Design review of a nanobody against a bacterial cytoplasmic protein

The target was a bacterial cytoplasmic protein, or possibly one domain of it.

Target sequence: MSPETKDQKIKVVSYSGYRGEEIPRSLIIDGKKINVVEIIKTWIEEDLMTRKVRRAFYLKGSDGLKHTIYYNENSMEWFYKIKI

The site consisted of strands and adjoining loops, where the target's Ile29, Leu65, Tyr80, Ile82 and Ile84 lay among polar residues such as Lys6, Gln8, Asp30 and Lys83. All structures and binding effects described here were computed, and none was measured.

Starting nanobody, 125 residues: QVQLVESGGGSVQAGGSLRLSCAASGNTSSLYFMGWFRQGPGKEREGVASILTRSGNTYYTDSVKGRFTISQDNAKNTIYLQMNSLKPEDTAMYFCAGTSNYIPYVLRPSAYGYWGRGTQVTVSS

In silico complex, binder last:
Amino acid sequence: MSPETKDQKIKVVSYSGYRGEEIPRSLIIDGKKINVVEIIKTWIEEDLMTRKVRRAFYLKGSDGLKHTIYYNENSMEWFYKIKI
Amino acid sequence: QVQLVESGGGSVQAGGSLRLSCAASGNTSSLYFMGWFRQGPGKEREGVASILTRSGNTYYTDSVKGRFTISQDNAKNTIYLQMNSLKPEDTAMYFCAGTSNYIPYVLRPSAYGYWGRGTQVTVSS
């Protein structure tokens, strides 16, 4: 079972960065909009079994909370990472 | 407003089982997460299990994985905690909690705004 099967698919309003990378501006989760106030950290993950590449973002939202989301570059879909 | 009422606590010998229930009332459709938390003697309140109510996805602290199961009955606005293979270290006051926020850390007490009064679970050796 892959992490994406358990993670929440979300909508993200994004823009293309200088190198064509998708950069999030706001998150839309079950109709609730959270604006991105600050991108704190970014990184790239690759699943060696599936070769899926994910661009991850740790960010501060307008709700005052810090969130982790990722963009699957193969499927062009965004996911919310729930943590313990 | 949401009210949460726990039941099902009690005393049991090690290896035994208990099932906790938490009935939610009020504006329960606004809740995104519900969960179980516990506070043992001399310890801080810790997350045990939580459920994302819309999807049914469940999350557990490591010490209870394989022994405890959180579940929900949407028709009754109720969540449950089935506790099997109980150990003395599971002794604690158990609390039901809920939040109307979509939260990043689902077992952190500070993420939850609605709390029940708690039900005592005592596991003797």
């Amino acid at each position: 079972m892959s992490p994406e099967t358990k993670d929440q698919k979300i909508k993200v309003v994004s823009y293309s960065g200088y190198r064509g990378e998708e950069i999030p501006r706001s998150l839309i989760i079950d109709g609730k909009k959270i604006n991105v106030v600050e991108i704190i950290k970014t990184w790239i993950e690759e699943d060696l079994m599936t070769r899926k590449v994910r661009r991850a973002f740790y960010l501060k939202g307008s709700d005052g909370l810090k969130h982790t989301i990722y963009y699957n570059e193969n499927s062009m879909e965004w996911f919310y990472k729930i943590k313990i | 407003q949401v009210q949460l009422v726990e039941s099902g606590g009690g005393s049991v010998q090690a290896g035994g089982s208990l099932r906790l229930s938490c009935a939610a009332s009020g504006n329960t459709s606004s809740l995104y997460f519900m969960g179980w938390f516990r506070q043992g003697p001399g310890k801080e309140r810790e997350g045990v299990a939580s459920i994302l109510t819309r999807s049914g996805n469940t999350y557990y602290t490591d010490s209870v994985k394989g022994r405890f199961t959180i579940s929900q009955d949407n028709a009754k606005n109720t969540i449950y905690l089935q506790m099997n293979s109980l150990k003395p270290e599971d002794t604690a006051m158990y609390f039901c909690a809920g939040t109307s926020n979509y939260i990043p850390y689902v077992l952190r007490p500070s993420a939850y705004g609605y709390w029940g009064r708690g039900t005592q679970v005592t596991v003797s050796s």

Each design was made from the best one so far, called the working design, and compared with it. Mutations were always in the nanobody, whose binding loops are CDR1, CDR2 and CDR3.

The first design changed tyrosine 102 to methionine and leucine 107 to proline, both in CDR3. Tyr102 had hydrogen bonded to the target's Gln8 and rested against Gln8, Ile29 and Tyr80, while Leu107 had touched Ile84. This binder was predicted to bind more weakly than the starting one, and no reliable pose emerged. Losing the ring or constraining the loop with proline could each have been responsible.

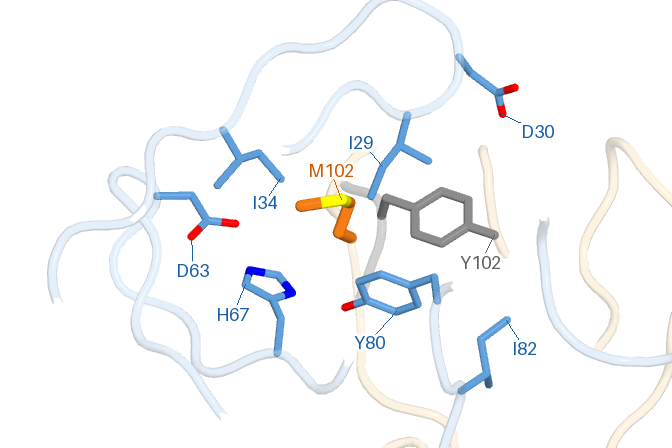
Tyrosine 102 (gray) to methionine (orange), overlaid on the earlier pose, with target residues including Ile29, Tyr80 and Ile82 in blue. Here and below, any dashes link polar atoms that lie close in one sampled model; the text follows the consensus of the predictions, so the two can differ.

The second design changed tyrosine 102 to asparagine and leucine 107 to tyrosine, replacing the same contacts. Their predicted effect was to weaken binding. The complex could not be modelled with confidence. A small polar side chain may have suited the target's Ile29 and Tyr80 poorly, although the added bulk at 107 could also have mattered.

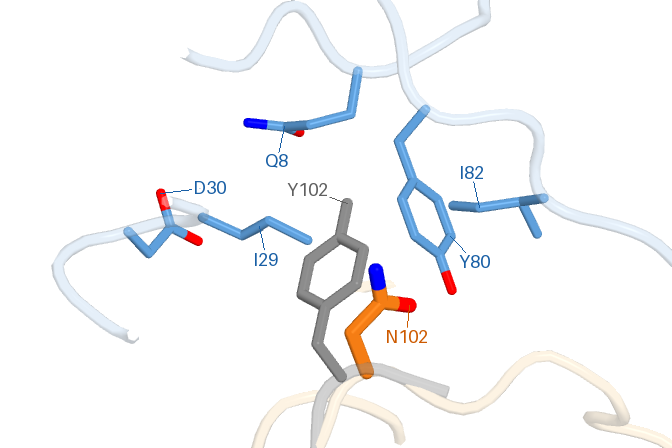
Tyrosine 102 to asparagine, overlaid on the earlier pose near the target's Gln8, Ile29 and Tyr80.

The third design changed tyrosine 59 to phenylalanine in CDR2 and tyrosine 102 to phenylalanine. Tyr59 had lain against the target's Ile82 and Ile84, and Tyr102 against Gln8, Ile29 and Tyr80. Scoring suggested better binding, and this became the working design. Phe59 kept only Ile82. Phe102 lost the hydrogen bond to Gln8 but kept its packing and added Ile82. A plain ring plausibly suited this largely hydrophobic patch, though both mutations came together.

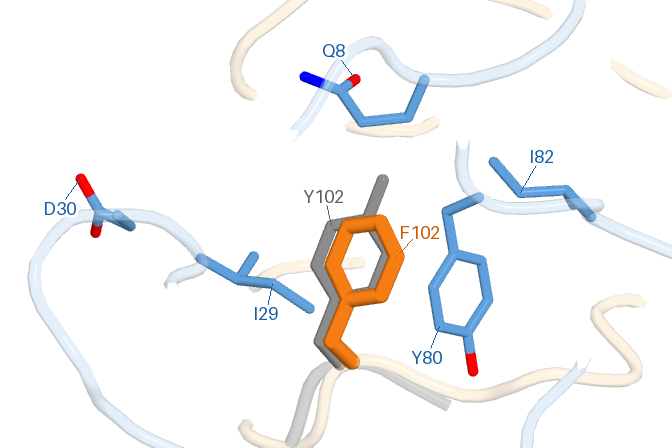
Tyrosine 102 to phenylalanine, with the target's Gln8, Ile29, Tyr80 and Ile82.

The fourth design changed tyrosine 105 to serine and glycine 113 to alanine, both in CDR3. Tyr105 had leaned on the target's Lys83 and Ile84, and Gly113 had no lasting contact. The model suggested that the pair hindered recognition of the target. It gave no dependable pose from which to read a cause.

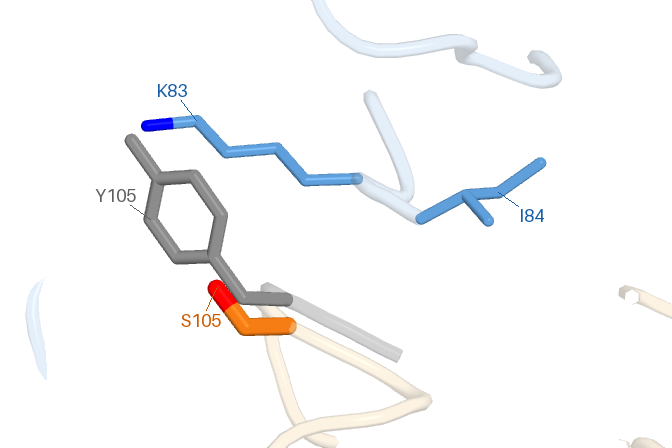
Tyrosine 105 to serine, with the target's Lys83 and Ile84.

The fifth design paired tyrosine 105 to serine with serine 110 to glycine, at a CDR3 position without a regular target partner. It was predicted to bind more weakly than the working design. Its placement was uncertain, so lost packing could not be distinguished from added loop flexibility.

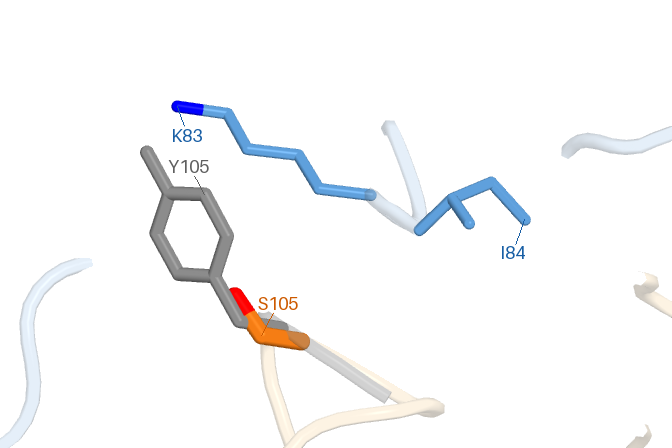
Tyrosine 105 to serine, beside the target's Lys83 and Ile84.

The sixth design combined tyrosine 105 to serine with alanine 111 to glutamate. Ala111, also in CDR3, had made no consistent contact. The computed effect was to weaken binding. No trustworthy pose showed where the new charge sat.

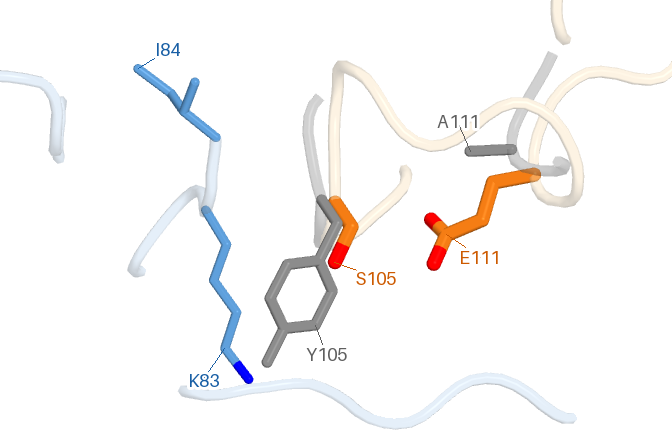
Tyrosine 105 to serine and alanine 111 to glutamate, with the target's Lys83 and Ile84.

The seventh design changed threonine 28 to valine along with tyrosine 105 to serine. Thr28, in CDR1, had no stable contact with the target. Scoring suggested much poorer binding, again without a reliable pose. Ser105 was the common element in these four designs and thus the likely liability in this background, but it was never tested alone.

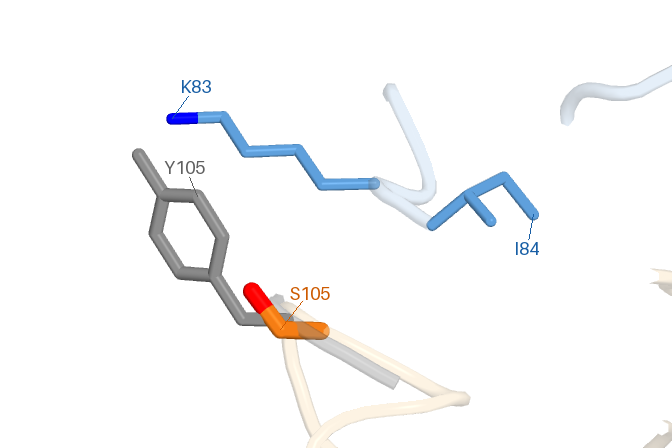
Tyrosine 105 to serine, near the target's Lys83 and Ile84.

The eighth design changed threonine 28 to valine and returned phenylalanine 59 to tyrosine. Phe59 had touched the target's Ile82. This binder was predicted to bind about as strongly as the working design, which was retained. Val28 found no steady partner, and Tyr59 reached both Ile82 and Ile84. Either ring seemed acceptable at 59, which pointed tentatively to Phe102 as the source of the earlier gain.

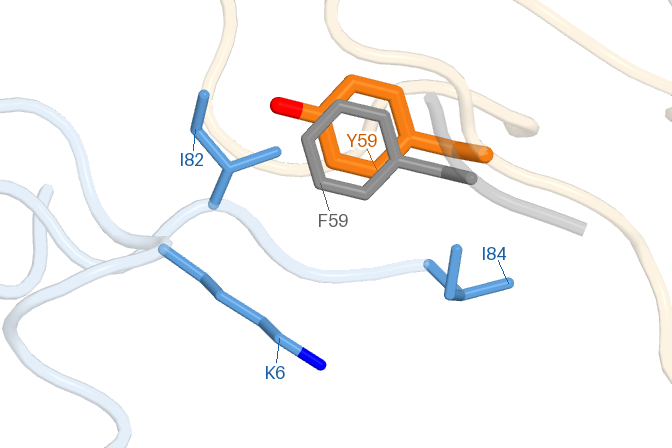
Phenylalanine 59 to tyrosine, with the target's Lys6, Ile82 and Ile84.

The ninth design changed threonine 58 to serine in CDR2 and phenylalanine 102 to isoleucine. Thr58 had grazed the target's Lys6, and Phe102 had contacted Gln8, Ile29, Tyr80 and Ile82. The mutations left predicted binding about as it was and were not kept. Ile102 held only Ile29 and Tyr80, but Ser58 made a backbone hydrogen bond to Lys6, and the nanobody's Asn57 gained one to the backbone of the target's Thr5. These bonds may have offset the reduced packing.

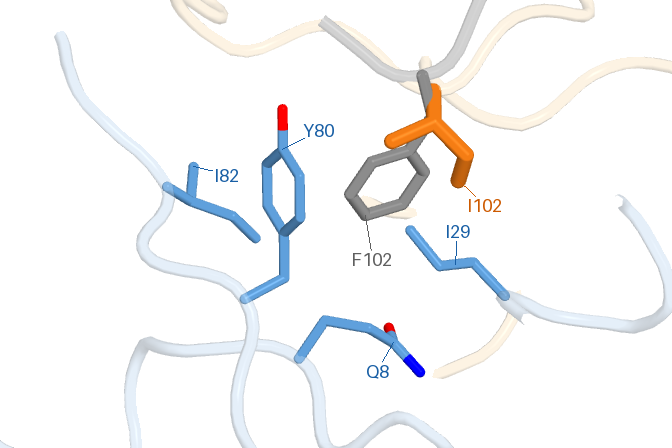
Phenylalanine 102 to isoleucine, with the target's Gln8, Ile29, Tyr80 and Ile82.

The tenth design changed leucine 52 to alanine in CDR2 and alanine 111 to glutamate. Leu52 had brushed the target's Gln8 and Ile82, while Ala111 had no regular partner. Scoring suggested better binding, and this became the working design. Neither new residue contacted the target steadily. Elsewhere, the nanobody's Asn101 and Pro104 settled against the target's Leu65, and its Arg54 lost a salt bridge to the target's Asp30. The benefit was probably indirect, perhaps a reseating of the loops, and could not be assigned to either mutation.

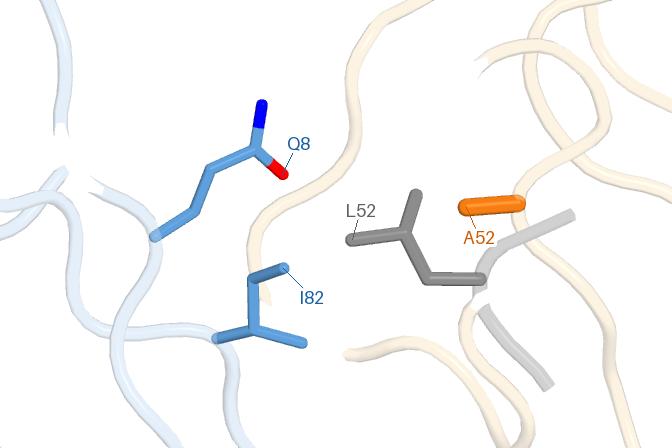
Leucine 52 to alanine, with the target's Gln8 and Ile82.

The eleventh design changed threonine 28 to valine, tyrosine 105 to serine and glycine 113 to alanine. Of the old residues, only Tyr105 had a steady contact, by then with the target's Lys83 alone. The model suggested that these mutations greatly enhanced recognition, and all three entered the working design. Ser105 only skimmed Lys83, and Val28 and Ala113 made no lasting contacts. The nanobody's Phe102 exchanged the target's Ile82 for Asp30, and its framework Asp62 came near the like-charged Glu4 of the target.

These contacts did not explain the gain. Ser105 had fared poorly with Val28, Glu111 and Ala113 separately, so its effect apparently depended on context, perhaps on Ala52 or on the whole combination.

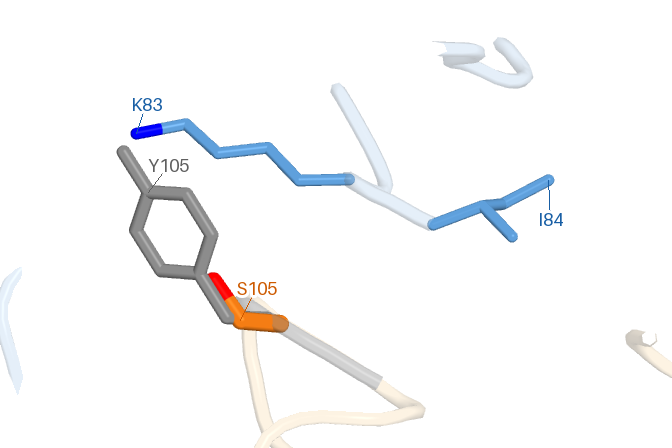
Tyrosine 105 to serine, alongside the target's Lys83 and Ile84.

The twelfth design changed proline 104 to phenylalanine, serine 105 to asparagine and valine 106 to proline, all in CDR3. The backbones of Pro104 and Val106 had hydrogen bonded to that of the target's Lys83. Val106 had also packed against Ile82 and Ile84, while Ser105 had scarcely reached Lys83. This binder was predicted to bind far more weakly than the working design and could not be placed reliably. Proline lacks an amide hydrogen, so at 106 it probably disrupted the backbone pairing, though the other mutations may have contributed.

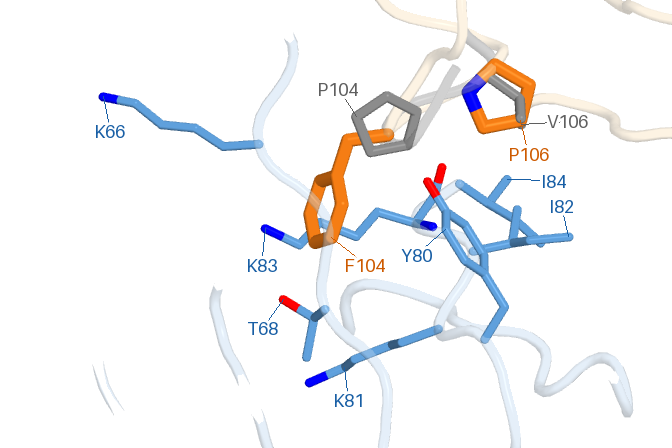
Proline 104 to phenylalanine and valine 106 to proline, overlaid on the earlier pose near the target's Tyr80, Ile82, Lys83 and Ile84.

The thirteenth design changed serine 55 to aspartate in CDR2 and asparagine 101 to arginine in CDR3. Ser55 had lightly touched the target's Asp30, and Asn101 had rested on Leu65. The predicted effect was to weaken binding greatly, and the pose was unresolved. Asp55 may have been repelled by Asp30, or the long arginine may have fitted badly beside Leu65.

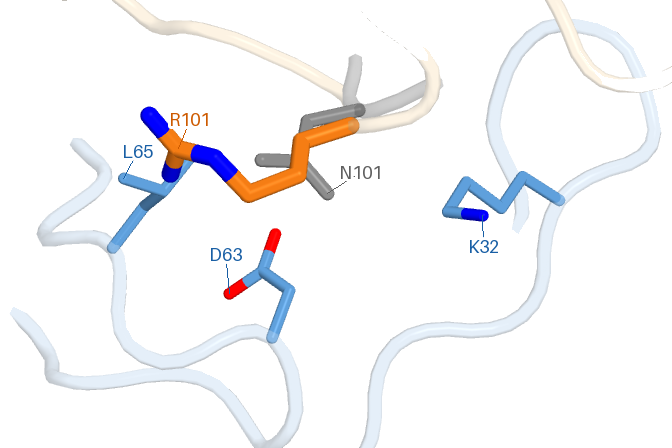
Asparagine 101 to arginine, overlaid on the earlier pose near the target's Lys32, Asp63 and Leu65.

The fourteenth design changed arginine 54 to phenylalanine in CDR2 and proline 104 to glutamate. Arg54 had lain against the target's Asp30, and Pro104 had paired with the Lys83 backbone. Scoring suggested much poorer binding, with no dependable pose. Removing a positive charge beside Asp30 was one possible cause, and losing a proline that shaped CDR3 was another.

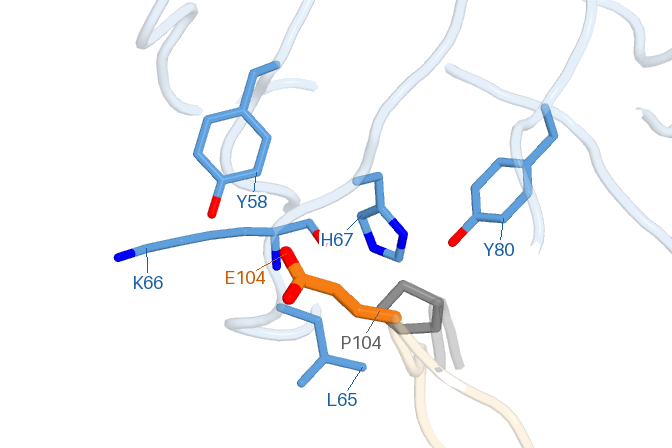
Proline 104 to glutamate, overlaid on the earlier pose near the target's Leu65, Lys66 and Tyr80.

The fifteenth design changed isoleucine 103 to phenylalanine and valine 106 to phenylalanine in CDR3. Ile103 had made glancing contact with the target's Leu65 and Tyr80, and Val106 had sat against Ile82 and Ile84 while pairing with Lys83. The model suggested that the mutations severely hindered recognition. No convincing pose resulted, but either ring may have been too bulky to let the backbones meet.

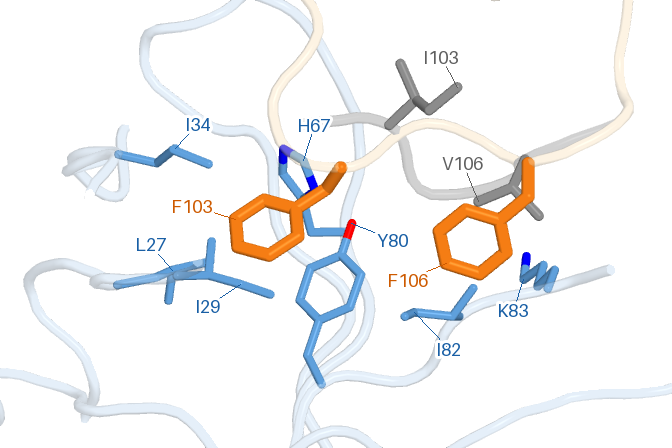
Isoleucine 103 and valine 106 to phenylalanine, overlaid on the earlier pose near the target's Ile29, Tyr80, Ile82 and Lys83.

The sixteenth design changed asparagine 101 to glycine, phenylalanine 102 to valine and glutamate 111 to leucine. Asn101 had contacted the target's Leu65, which Glu111 just reached, and Phe102 had covered Ile29, Asp30 and Tyr80. This binder was predicted to bind far more weakly than the working design, and its placement was unreliable. Valine may have been too small for the patch or glycine too flexible, but the three effects could not be separated.

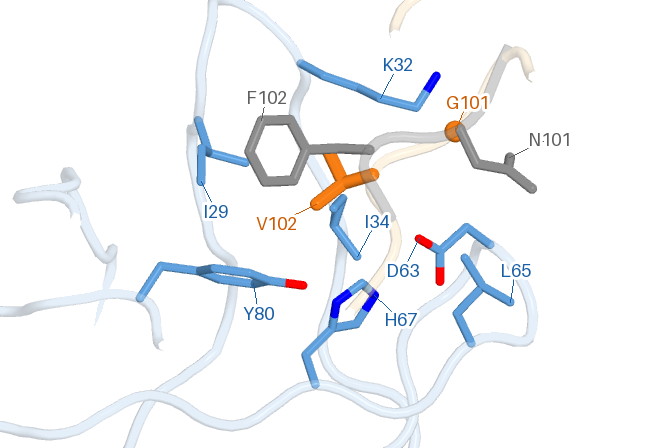
Phenylalanine 102 to valine and asparagine 101 to glycine, overlaid on the earlier pose near the target's Ile29, Leu65 and Tyr80.

The eleventh design was the best overall, with a confidently modelled interface and far better predicted binding than the start. It carried Val28, Ala52, Phe59, Phe102, Ser105, Glu111 and Ala113.

Final sequence: QVQLVESGGGSVQAGGSLRLSCAASGNVSSLYFMGWFRQGPGKEREGVASIATRSGNTFYTDSVKGRFTISQDNAKNTIYLQMNSLKPEDTAMYFCAGTSNFIPSVLRPSEYAYWGRGTQVTVSS

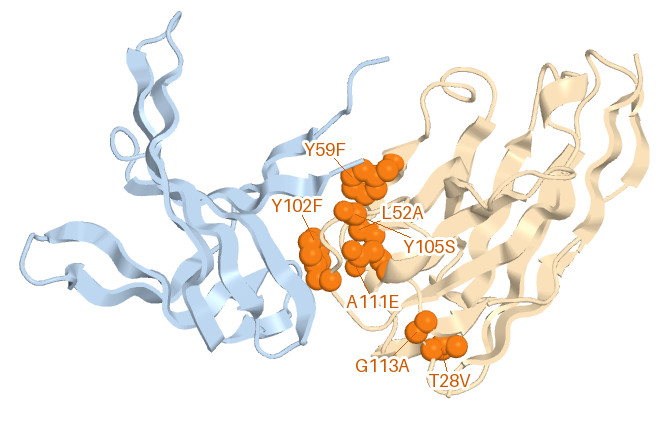
The final complex, with the target in pale blue, the nanobody in pale orange and the side chains that differ from the start as orange spheres.

The predictions favored a CDR3 that paired with the backbone of the target's Lys83 through Pro104 and Val106, with Val106 against the target's Ile82 and Ile84 and Leu107 against Ile84. Position 102 was best served by a sizeable hydrophobic side chain over the target's Ile29 and Tyr80, namely phenylalanine, or isoleucine in the company of Ser58. Position 59 accepted phenylalanine or tyrosine against Ile82. Around this core, the nanobody's Asn101 met the target's Leu65, its Tyr32 and Arg54 met Asp30, its Ser100 made a backbone hydrogen bond to Lys32, and its Lys65 formed a salt bridge with Glu4. Small residues at 52 and 105 were favored only as parts of combinations, and Ser105 should not be assumed to transfer to another background.

The predictions disfavored designs that replaced Pro104, put proline at 106 or 107, or put aromatic rings at 103, 106 or 107. They also disfavored designs with methionine, asparagine or valine at 102, arginine or glycine at 101, phenylalanine at 54 or aspartate at 55. Each caution came from combined mutations, so none convicted a single residue.